Engineer: This site mixes greasy patches, which shed water readily, with charged groups that are costly to bury without a partner. It belongs to a YhcH/YjgK/YiaL family protein from Eubacteriales, and facing it is a 64-residue minibinder, two helices joined by a long loop.

The target sequence is: MIYGNINAKEDLSIYPKAIQNAILFFKNSTDLLTRKPGYFDLDGNRLKLQVLDVKTLPRQQKRPEVHRQYVDVQLLVKGKEHMIYYPDLGNNQVEEDRLVEADTLFYKTNPLIQENFIEMQEGDYAILFPTDVHIPAVASENSMVIRKIVLKVHVDTL

The starting binder is: VSDEFILNLLRFGLDALRGNIRYKPYEYDDDYGYVDYDEDDYESPREFFLWMLQIALNALRQRQ

Here is the predicted structure of the unmutated complex.
């Protein structure tokens, strides 16, 4: 899991090219709050773009998830969210398998796992690899509508 | 910013105009509390093309 901010002066050359380009896409976009929501399969299935408005929910209403075929590069454009994460050690119990239709595997909450969290602020991005279990859009206090942009980068392009 | 980055953005925009980009609502992919919108409130192919063009032009300006 990697945590950054689009306003940071950083050397992106430490990342694979596809990840650099995802961050550069965010940094060169100037009107993200005014974009309409949308979902786009770009470059065949190698890159997916999502512009989302979502309501944050209490932790108890959320399930841990992983993606097998894509790296998530998630930007918080407006609002606040808790991003919960921990490494996938292969000991999680599957609650729902949606790998075919959505590249998503949902786990049951495991009370023996130490959940890490970041309070995401506007302009923050998170990079979530297939081994990163994550729980996005968790409410910090009260639920709110947040704007997110997600670039899903296929692992074969890394 | 590379020429390839800029050319890919233009290609994505043109593919959208030509109907070569699959557009899929994400209403069942994650445990998000999704906000539902009317069909007219979603990004159109023309709006997407202009967005890709805007990013490409901004990236070209910053290469100076």
């Amino acid at each position: 899991m990697i945590y950054g901010n689009i306003n940071a002066k950083e050397d992106l050359s430490i990342y694979p090219k596809a990840i650099q380009n995802a961050i550069l896409f965010f940094k060169n976009s100037t009107d993200l709050l005014t974009r309409k929501p949308g979902y786009f399969d770009l470059d065949g299935n190698r890159l997916k773009l999502q512009v989302l408005d979502v309501k944050t929910l209490p932790r108890q209403q959320k399930r841990p998830e992983v993606h097998r075929q894509y790296v998530d590069v998630q930007l918080l454009v407006k609002g606040k969210e808790h991003m919960i994460y921990y490494p996938d050690l292969g000991n999680n119990q599957v609650e729902e398998d949606r790998l075919v239709e959505a590249d998503t595997l949902f786990y049951k909450t495991n009370p023996l796992i130490q959940e890490n969290f970041i309070e995401m602020q506007e302009g923050d991005y998170a990079i979530l690899f297939p081994t990163d279990v994550h729980i996005p859009a968790v409410a910090s206090e009260n639920s709110m509508v947040i704007r997110k942009i997600v670039l899903k980068v296929h692992v074969d392009t890394l | 910013v590379s020429d390839e980055f800029i050319l890919n953005l233009l290609r994505f925009g043109l593919d959208a105009l030509r109907g070569n980009i699959r557009y899929k609502p994400y209403e069942y992919d994650d445990d998000y509390g999704y906000v539902d919108y009317d069909e007219d409130d979603y990004e159109s192919p023309r709006e997407f093309f202009l967005w890709m063009l805007q990013i490409a032009l901004n990236a070209l300006r910053q290469r100076q």

Analyst: The structures and outcomes here are all computed, with the interface assessed in models and nothing measured. Each trial mutates the parent sequence, the best binder so far, and is compared with it.

Engineer: After Phe12 to Arg and Arg18 to Ala, both in the first helix, how well is the binder predicted to bind?

Analyst: Probably about as well as before, so the parent sequence stays. Phe12 lies against the target's Leu42, Asp43 and Leu47, while arginine keeps only Leu42. Position 18 has no lasting contact either way. New hydrogen bonds from the binder's loop to the target's backbone may compensate.

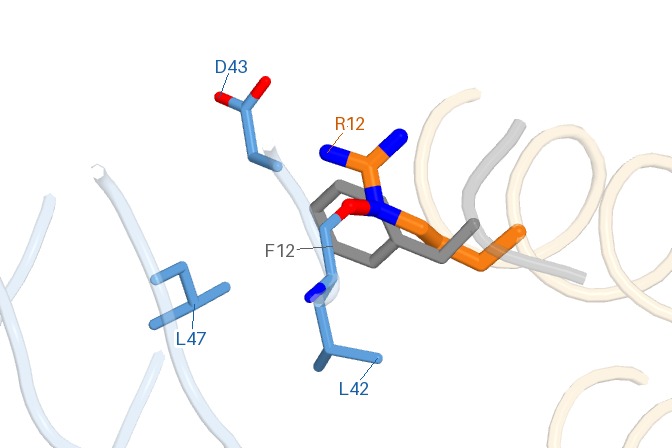
Phe12 to Arg beside target Leu42, Asp43 and Leu47, with the old side chain gray, the new one orange and target residues blue. Each close-up shows one of several predicted models, with close polar atoms joined by dashes; the description keeps to bonds found in a majority of the models.

Engineer: Weaker or stronger in the model: Tyr26 to Phe with Phe48 to Ala?

Analyst: Weaker, by prediction. Loop position 26 stays clear of the target. Phe48, in the second helix, covers the target's Phe40, Leu42 and Leu49, whereas alanine reaches only Phe40, probably leaving this greasy patch underfilled.

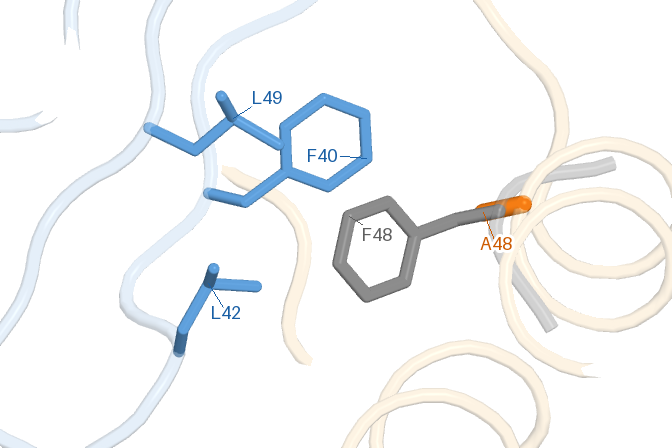
Phe48 to Ala, with target Phe40, Leu42 and Leu49.

Engineer: Is predicted binding better after Leu9 to Glu, Tyr32 to Asp and Ala59 to Asp, or not?

Analyst: Not better but far worse, and the model cannot place the binder reliably. In the parent sequence, Leu9 meets the target's Phe25, and the loop's Tyr32 rests on target Leu52, Val54, Pro136 and Ala137. Ala59 only grazes the target. Carboxylates plausibly suit those nonpolar surfaces poorly, but no single mutation can be blamed.

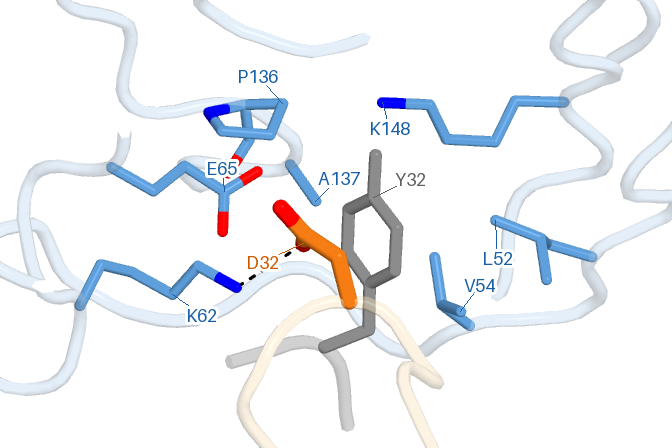
Tyr32 to Asp, with target residues including Leu52, Val54, Pro136 and Ala137.

Engineer: I'd welcome your opinion on whether Tyr23 to Arg with Gln54 to Pro pushes predicted affinity up or down.

Analyst: Down, a long way in the model. The binder shifts, and Arg23 lacks tyrosine's contact with the target's Phe40. Gln54 hardly meets the target, but proline there may distort the second helix.

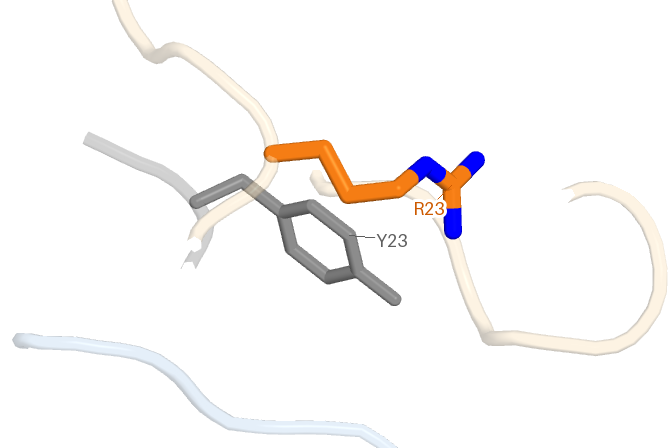
Tyr23 to Arg, with the old binder laid onto the new pose and no target residue near enough to draw.

Engineer: How does the modelled binder fare with Phe5 to Arg, Gly33 to Trp and Tyr42 to Ile?

Analyst: Probably far less well, with no dependable placement. In the parent sequence, the first helix's Phe5 sits on target Asn21, Leu24 and Phe25. In the loop, Gly33 pairs backbones with target Lys55, and Tyr42 touches target Pro37. Charge on the greasy Phe5 patch is one possible cause.

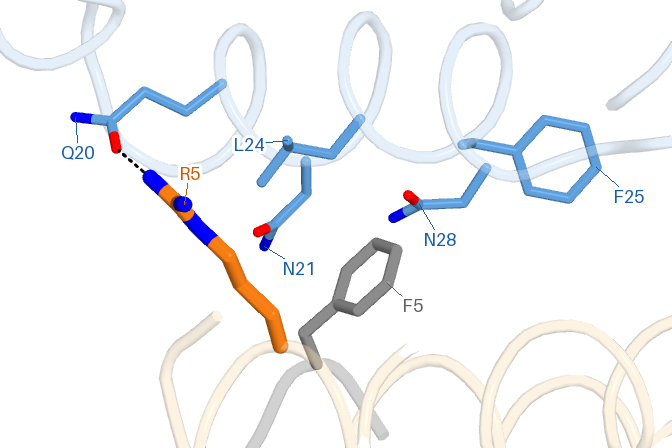
Phe5 to Arg, with target residues including Asn21, Leu24 and Phe25.

Engineer: Would Phe5 to Gln, Tyr37 to Ser and Phe48 to Trp be expected to weaken or strengthen binding?

Analyst: Weaken it greatly, the prediction says. Gln5 keeps only the target's Asn21. Ser37, in the loop, loses tyrosine's packing on target Pro37 and Asp53 and its hydrogen bond to Asp53. Trp48 misses target Leu42. Any of these losses could contribute.

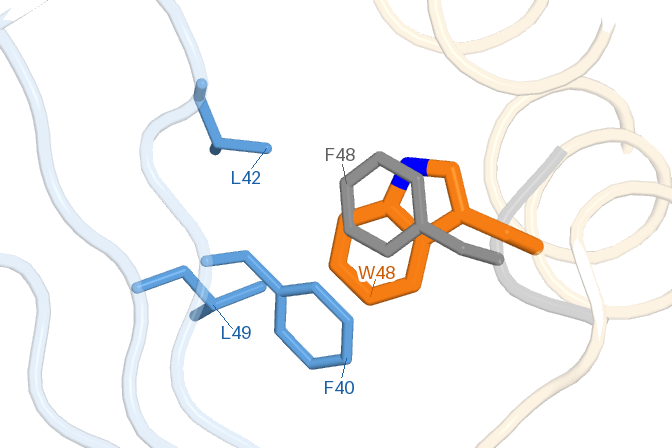
Phe48 to Trp, with target Phe40, Leu42 and Leu49.

Engineer: Do the loop mutations Pro25 to Gly and Glu43 to Asp improve predicted binding, or not?

Analyst: Not improved; it looks unchanged. Gly25 largely gives up proline's contact with the target's Tyr39. The shorter Asp43 keeps the salt bridge to target Arg35 but loses Lys36, Pro37 and Phe40. The contacts don't explain why this costs so little.

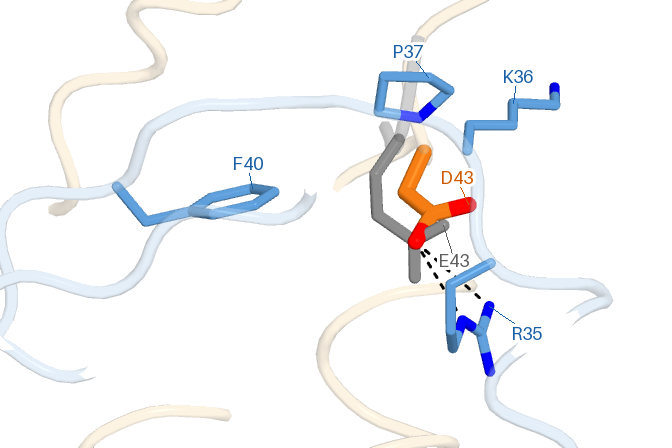
Glu43 to Asp, with target Arg35, Lys36, Pro37 and Phe40.

Engineer: Which way do Asp31 to Glu and Gln54 to Arg move the computed affinity?

Analyst: Neither direction, it seems. Glu31 loses the loop aspartate's links to target Lys62, Arg63 and Phe106. Arg54 gains a salt bridge with the target's own Asp31, though near the like charge of target Arg35. Gains and losses may cancel.

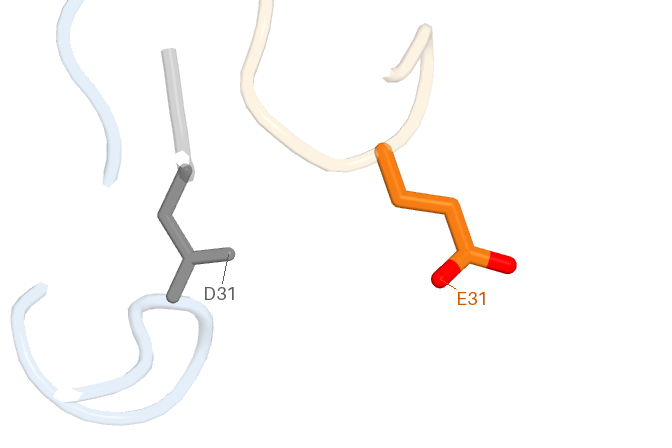
Asp31 to Glu, with the old binder laid onto the new pose and no target residue within drawing range.

Engineer: After Glu47 to Tyr and Phe48 to Ile, how well should it bind?

Analyst: Probably about as well as before. Tyr47 gives up the salt bridge to the target's Lys36, and Ile48 touches only target Phe40, as alanine does. Isoleucine's greater bulk may help, or the binder's Phe12 may compensate by reaching target Phe40 and Asp41.

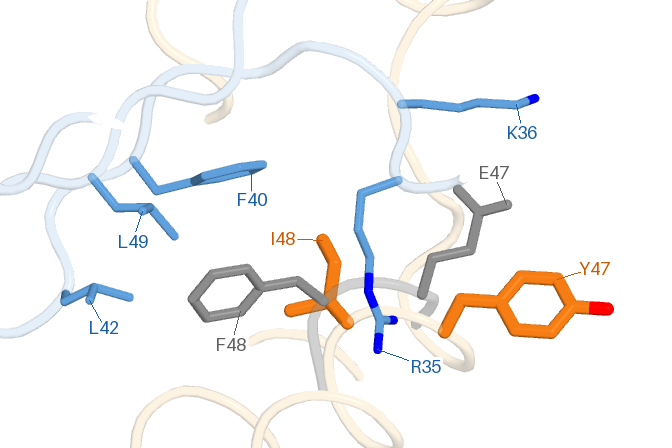
Phe48 to Ile and Glu47 to Tyr, with target Arg35, Lys36, Phe40, Leu42 and Leu49.

Engineer: Weaker or stronger in the model: Pro25 to Ala with Gln62 to His?

Analyst: Neither, by prediction, so the parent sequence is still the starting binder. Ala25 merely brushes the target's Tyr39, while His62, at the second helix's end, adds a hydrogen bond to target Asn28. As with glycine, the proline seems dispensable.

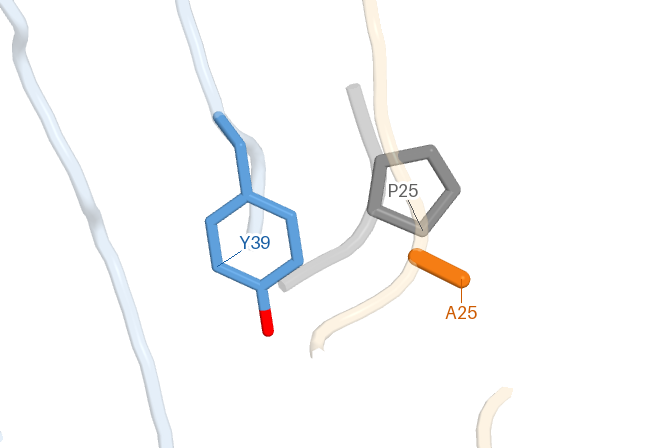
Pro25 to Ala, with target Tyr39.

Engineer: Is predicted binding better after Asp29 to Tyr and Gly33 to Glu, or not?

Analyst: Better, yes, in the model, and both enter the parent sequence. Asp29 only skims the target, whereas tyrosine lies against target Glu101 and Ala102. Glu33 keeps the backbone bond to target Lys55 and adds packing on Lys55 and Leu57. The binder's Tyr32 also gains a hydrogen bond to target Lys148. Broader loop coverage probably helps, though the mutations share the credit.

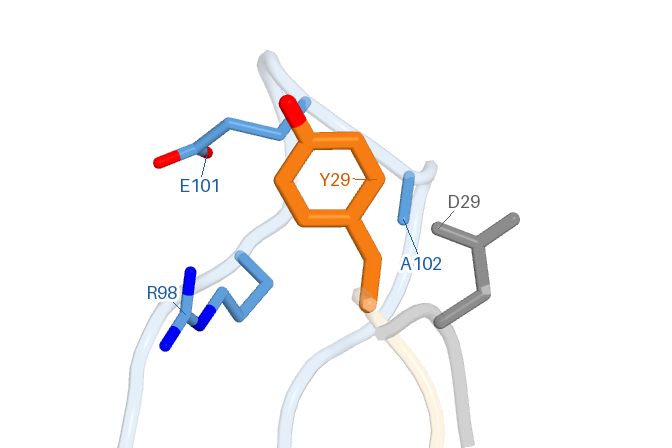
Asp29 to Tyr, with target Arg98, Glu101 and Ala102.

Engineer: What's your view on Arg22 to Val, Tyr32 to Met and Phe48 to Asp: affinity up or down?

Analyst: Predicted sharply down. Loop position 22 has little contact to lose. Met32 keeps target Val54 and Pro136 but drops Leu52, Ala137 and Lys148. Asp48 trades its hydrophobic packing for a salt bridge to target Arg35, apparently a poor exchange.

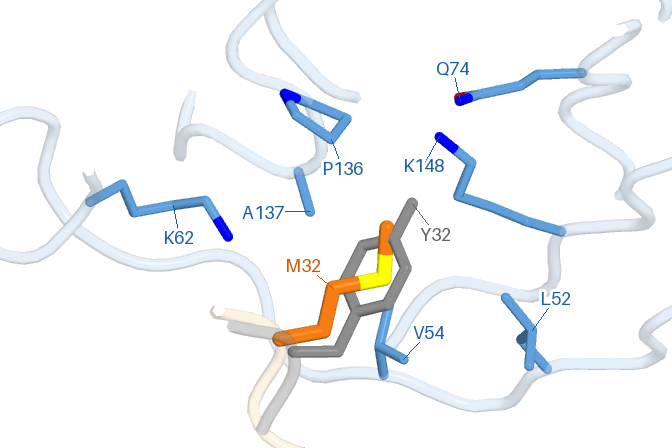
Tyr32 to Met, with target residues including Leu52, Val54, Pro136 and Lys148.

Engineer: With Phe5 to Leu, Tyr32 to Phe and Glu33 to Ser, how well does the modelled binder hold?

Analyst: Probably less well than before. Leu5 no longer reaches the target's Phe25. Phe32 keeps the ring's packing but has no hydroxyl for target Lys148. Ser33 retains only the backbone bond to target Lys55. Each trims something, so the cause is unresolved.

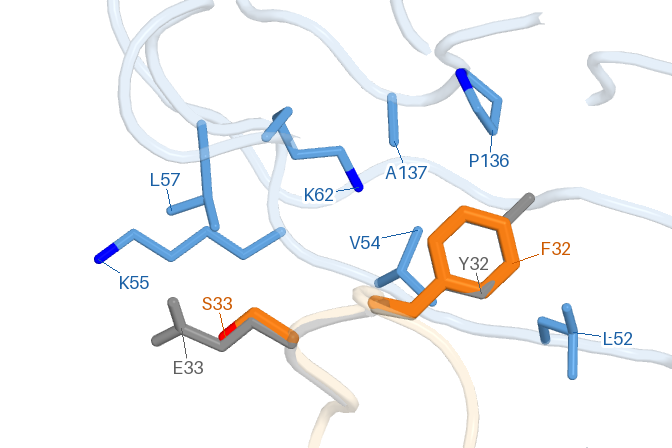
Tyr32 to Phe and Glu33 to Ser, with target residues including Leu52, Val54, Lys55 and Leu57.

Engineer: Weaker or stronger: Asp15 to Met with Tyr32 to Phe?

Analyst: Weaker, the model suggests. Met15, in the first helix, just grazes the target's Leu42, where aspartate has no steady partner. Phe32 again lacks the bond to target Lys148, and here loses Leu52 too. That points toward the hydroxyl mattering, though it is never removed alone.

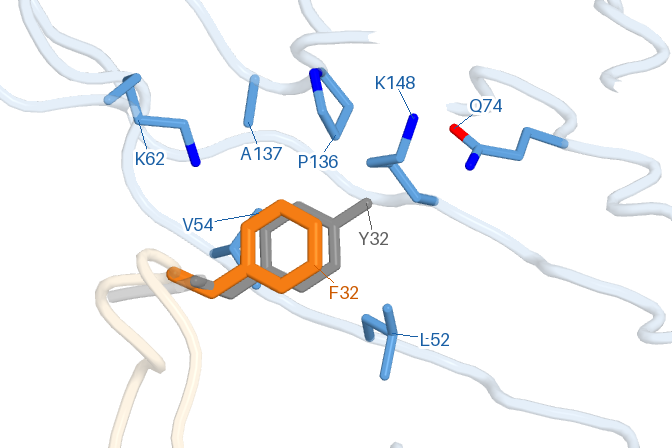
Tyr32 to Phe, with target residues including Leu52, Val54, Pro136 and Lys148.

Engineer: Do Phe12 to Trp, Arg22 to Asp and Glu43 to Met give better computed binding, or not?

Analyst: Better, yes, by prediction, and all are carried forward. Trp12 keeps the target's Leu42 and Leu47 but leaves Asp43. Met43 gives up the salt bridge to target Arg35, stays on Phe40, and gains packing on Lys36 and a backbone bond to Pro37. A flexible nonpolar chain may suit that spot. Asp22 sits near the like charge of target Asp41, so the set may gain despite it.

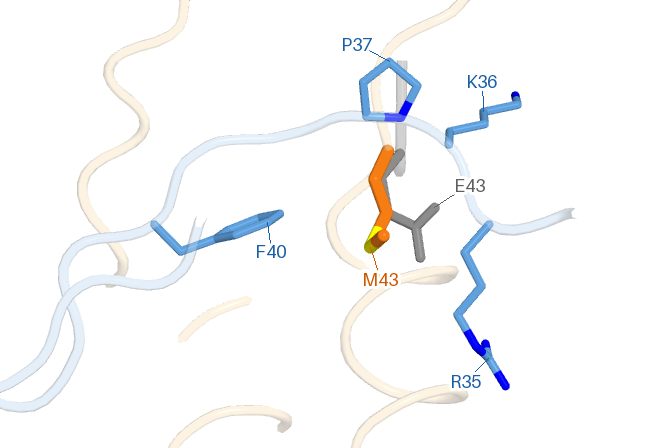
Glu43 to Met, with target Arg35, Lys36, Pro37 and Phe40.

Engineer: Would you expect Glu27 to Asp and Glu47 to Asp to push affinity up or down?

Analyst: Up, in the prediction, and both join the parent sequence. In the loop, Asp27 settles against the target's Tyr39, which glutamate doesn't hold, and the binder's Lys24 adds packing and a backbone bond there. Asp47 keeps the salt bridge to target Lys36 with less packing. A better-seated loop is a plausible reason.

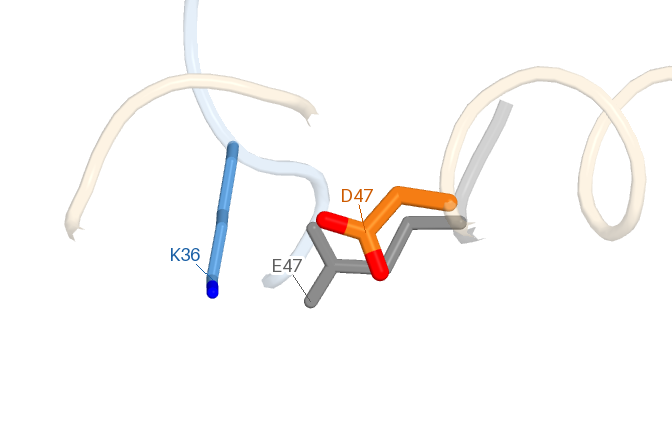
Glu47 to Asp, with target Lys36.

Engineer: After Tyr34 to Lys and Phe48 to Ala, how well is it predicted to bind?

Analyst: Probably less well than before. The loop's Tyr34 covers target Leu52 and Val54, which lysine scarcely reaches. Ala48 keeps target Phe40 but loses Leu42. Both remove an aromatic ring from a hydrophobic strand surface, which likely explains the drop.

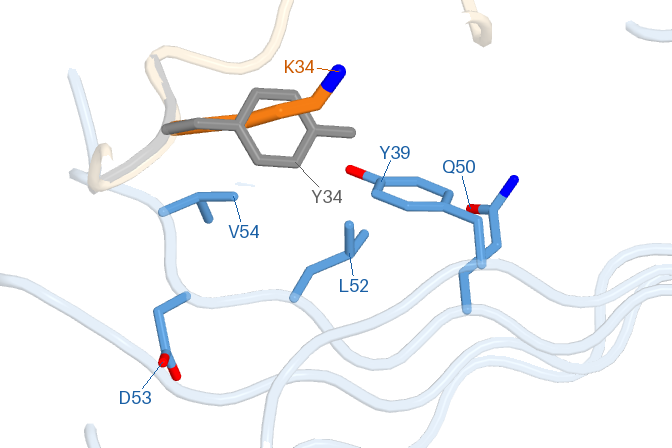
Tyr34 to Lys, with target residues including Tyr39, Leu52 and Val54.

Engineer: Weaker or stronger in the model: Tyr32 to Ser, Tyr34 to Ala and Ile55 to Met?

Analyst: Much weaker, by prediction. Ser32 and Ala34 all but abandon the target's Leu52 and Val54, and the Lys148 bond goes too. Met55, in the second helix, keeps isoleucine's contacts with target Phe25, Asn28 and Ser29, so the missing rings are the likelier cause.

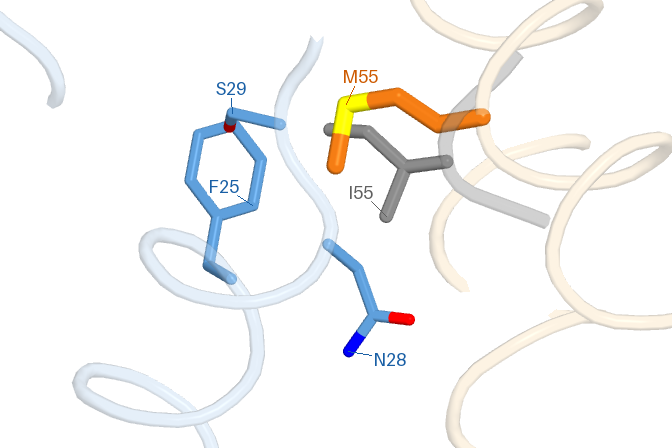
Ile55 to Met, with target Phe25, Asn28 and Ser29.

Engineer: Which design comes out best overall?

Analyst: The one carrying Trp12, Asp22, Asp27, Tyr29, Glu33, Met43 and Asp47. It is predicted to bind far better than the starting binder, with a confidently modelled interface.

Its sequence is: VSDEFILNLLRWGLDALRGNIDYKPYDYYDDYEYVDYDEDDYMSPRDFFLWMLQIALNALRQRQ

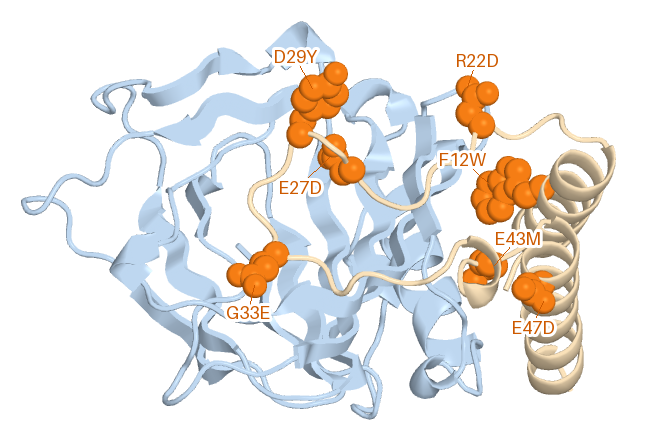
The final complex, with the target pale blue, the binder pale orange and side chains that differ from the start as orange spheres.

Engineer: So what does this target want from a binder?

Analyst: The predictions favor broad hydrophobic cover. The binder's Phe5, Leu9, Trp51, Met52 and Ile55 gather around target Phe25. Its Trp12, Ile21, Tyr23 and Phe48 cover the Phe40 and Leu42 patch, where position 48 seems to need nonpolar bulk. Binder Tyr32 and Tyr34 cover target Leu52 and Val54, with Tyr32 also bonding to Lys148.

They also favor a loop that pairs backbones with the target's strands, through binder positions 22, 24, 33 and 35. Binder Tyr29, Tyr37 and Met43 extend the packing, while its Asp31 and Asp47 meet target Arg63 and Lys36, though those salt bridges appear negotiable.

Mutations come in groups, so individual credit remains an inference. Still, the predictions argue against charged or tiny side chains at binder positions 5, 32, 34 and 48, and against proline within the second helix.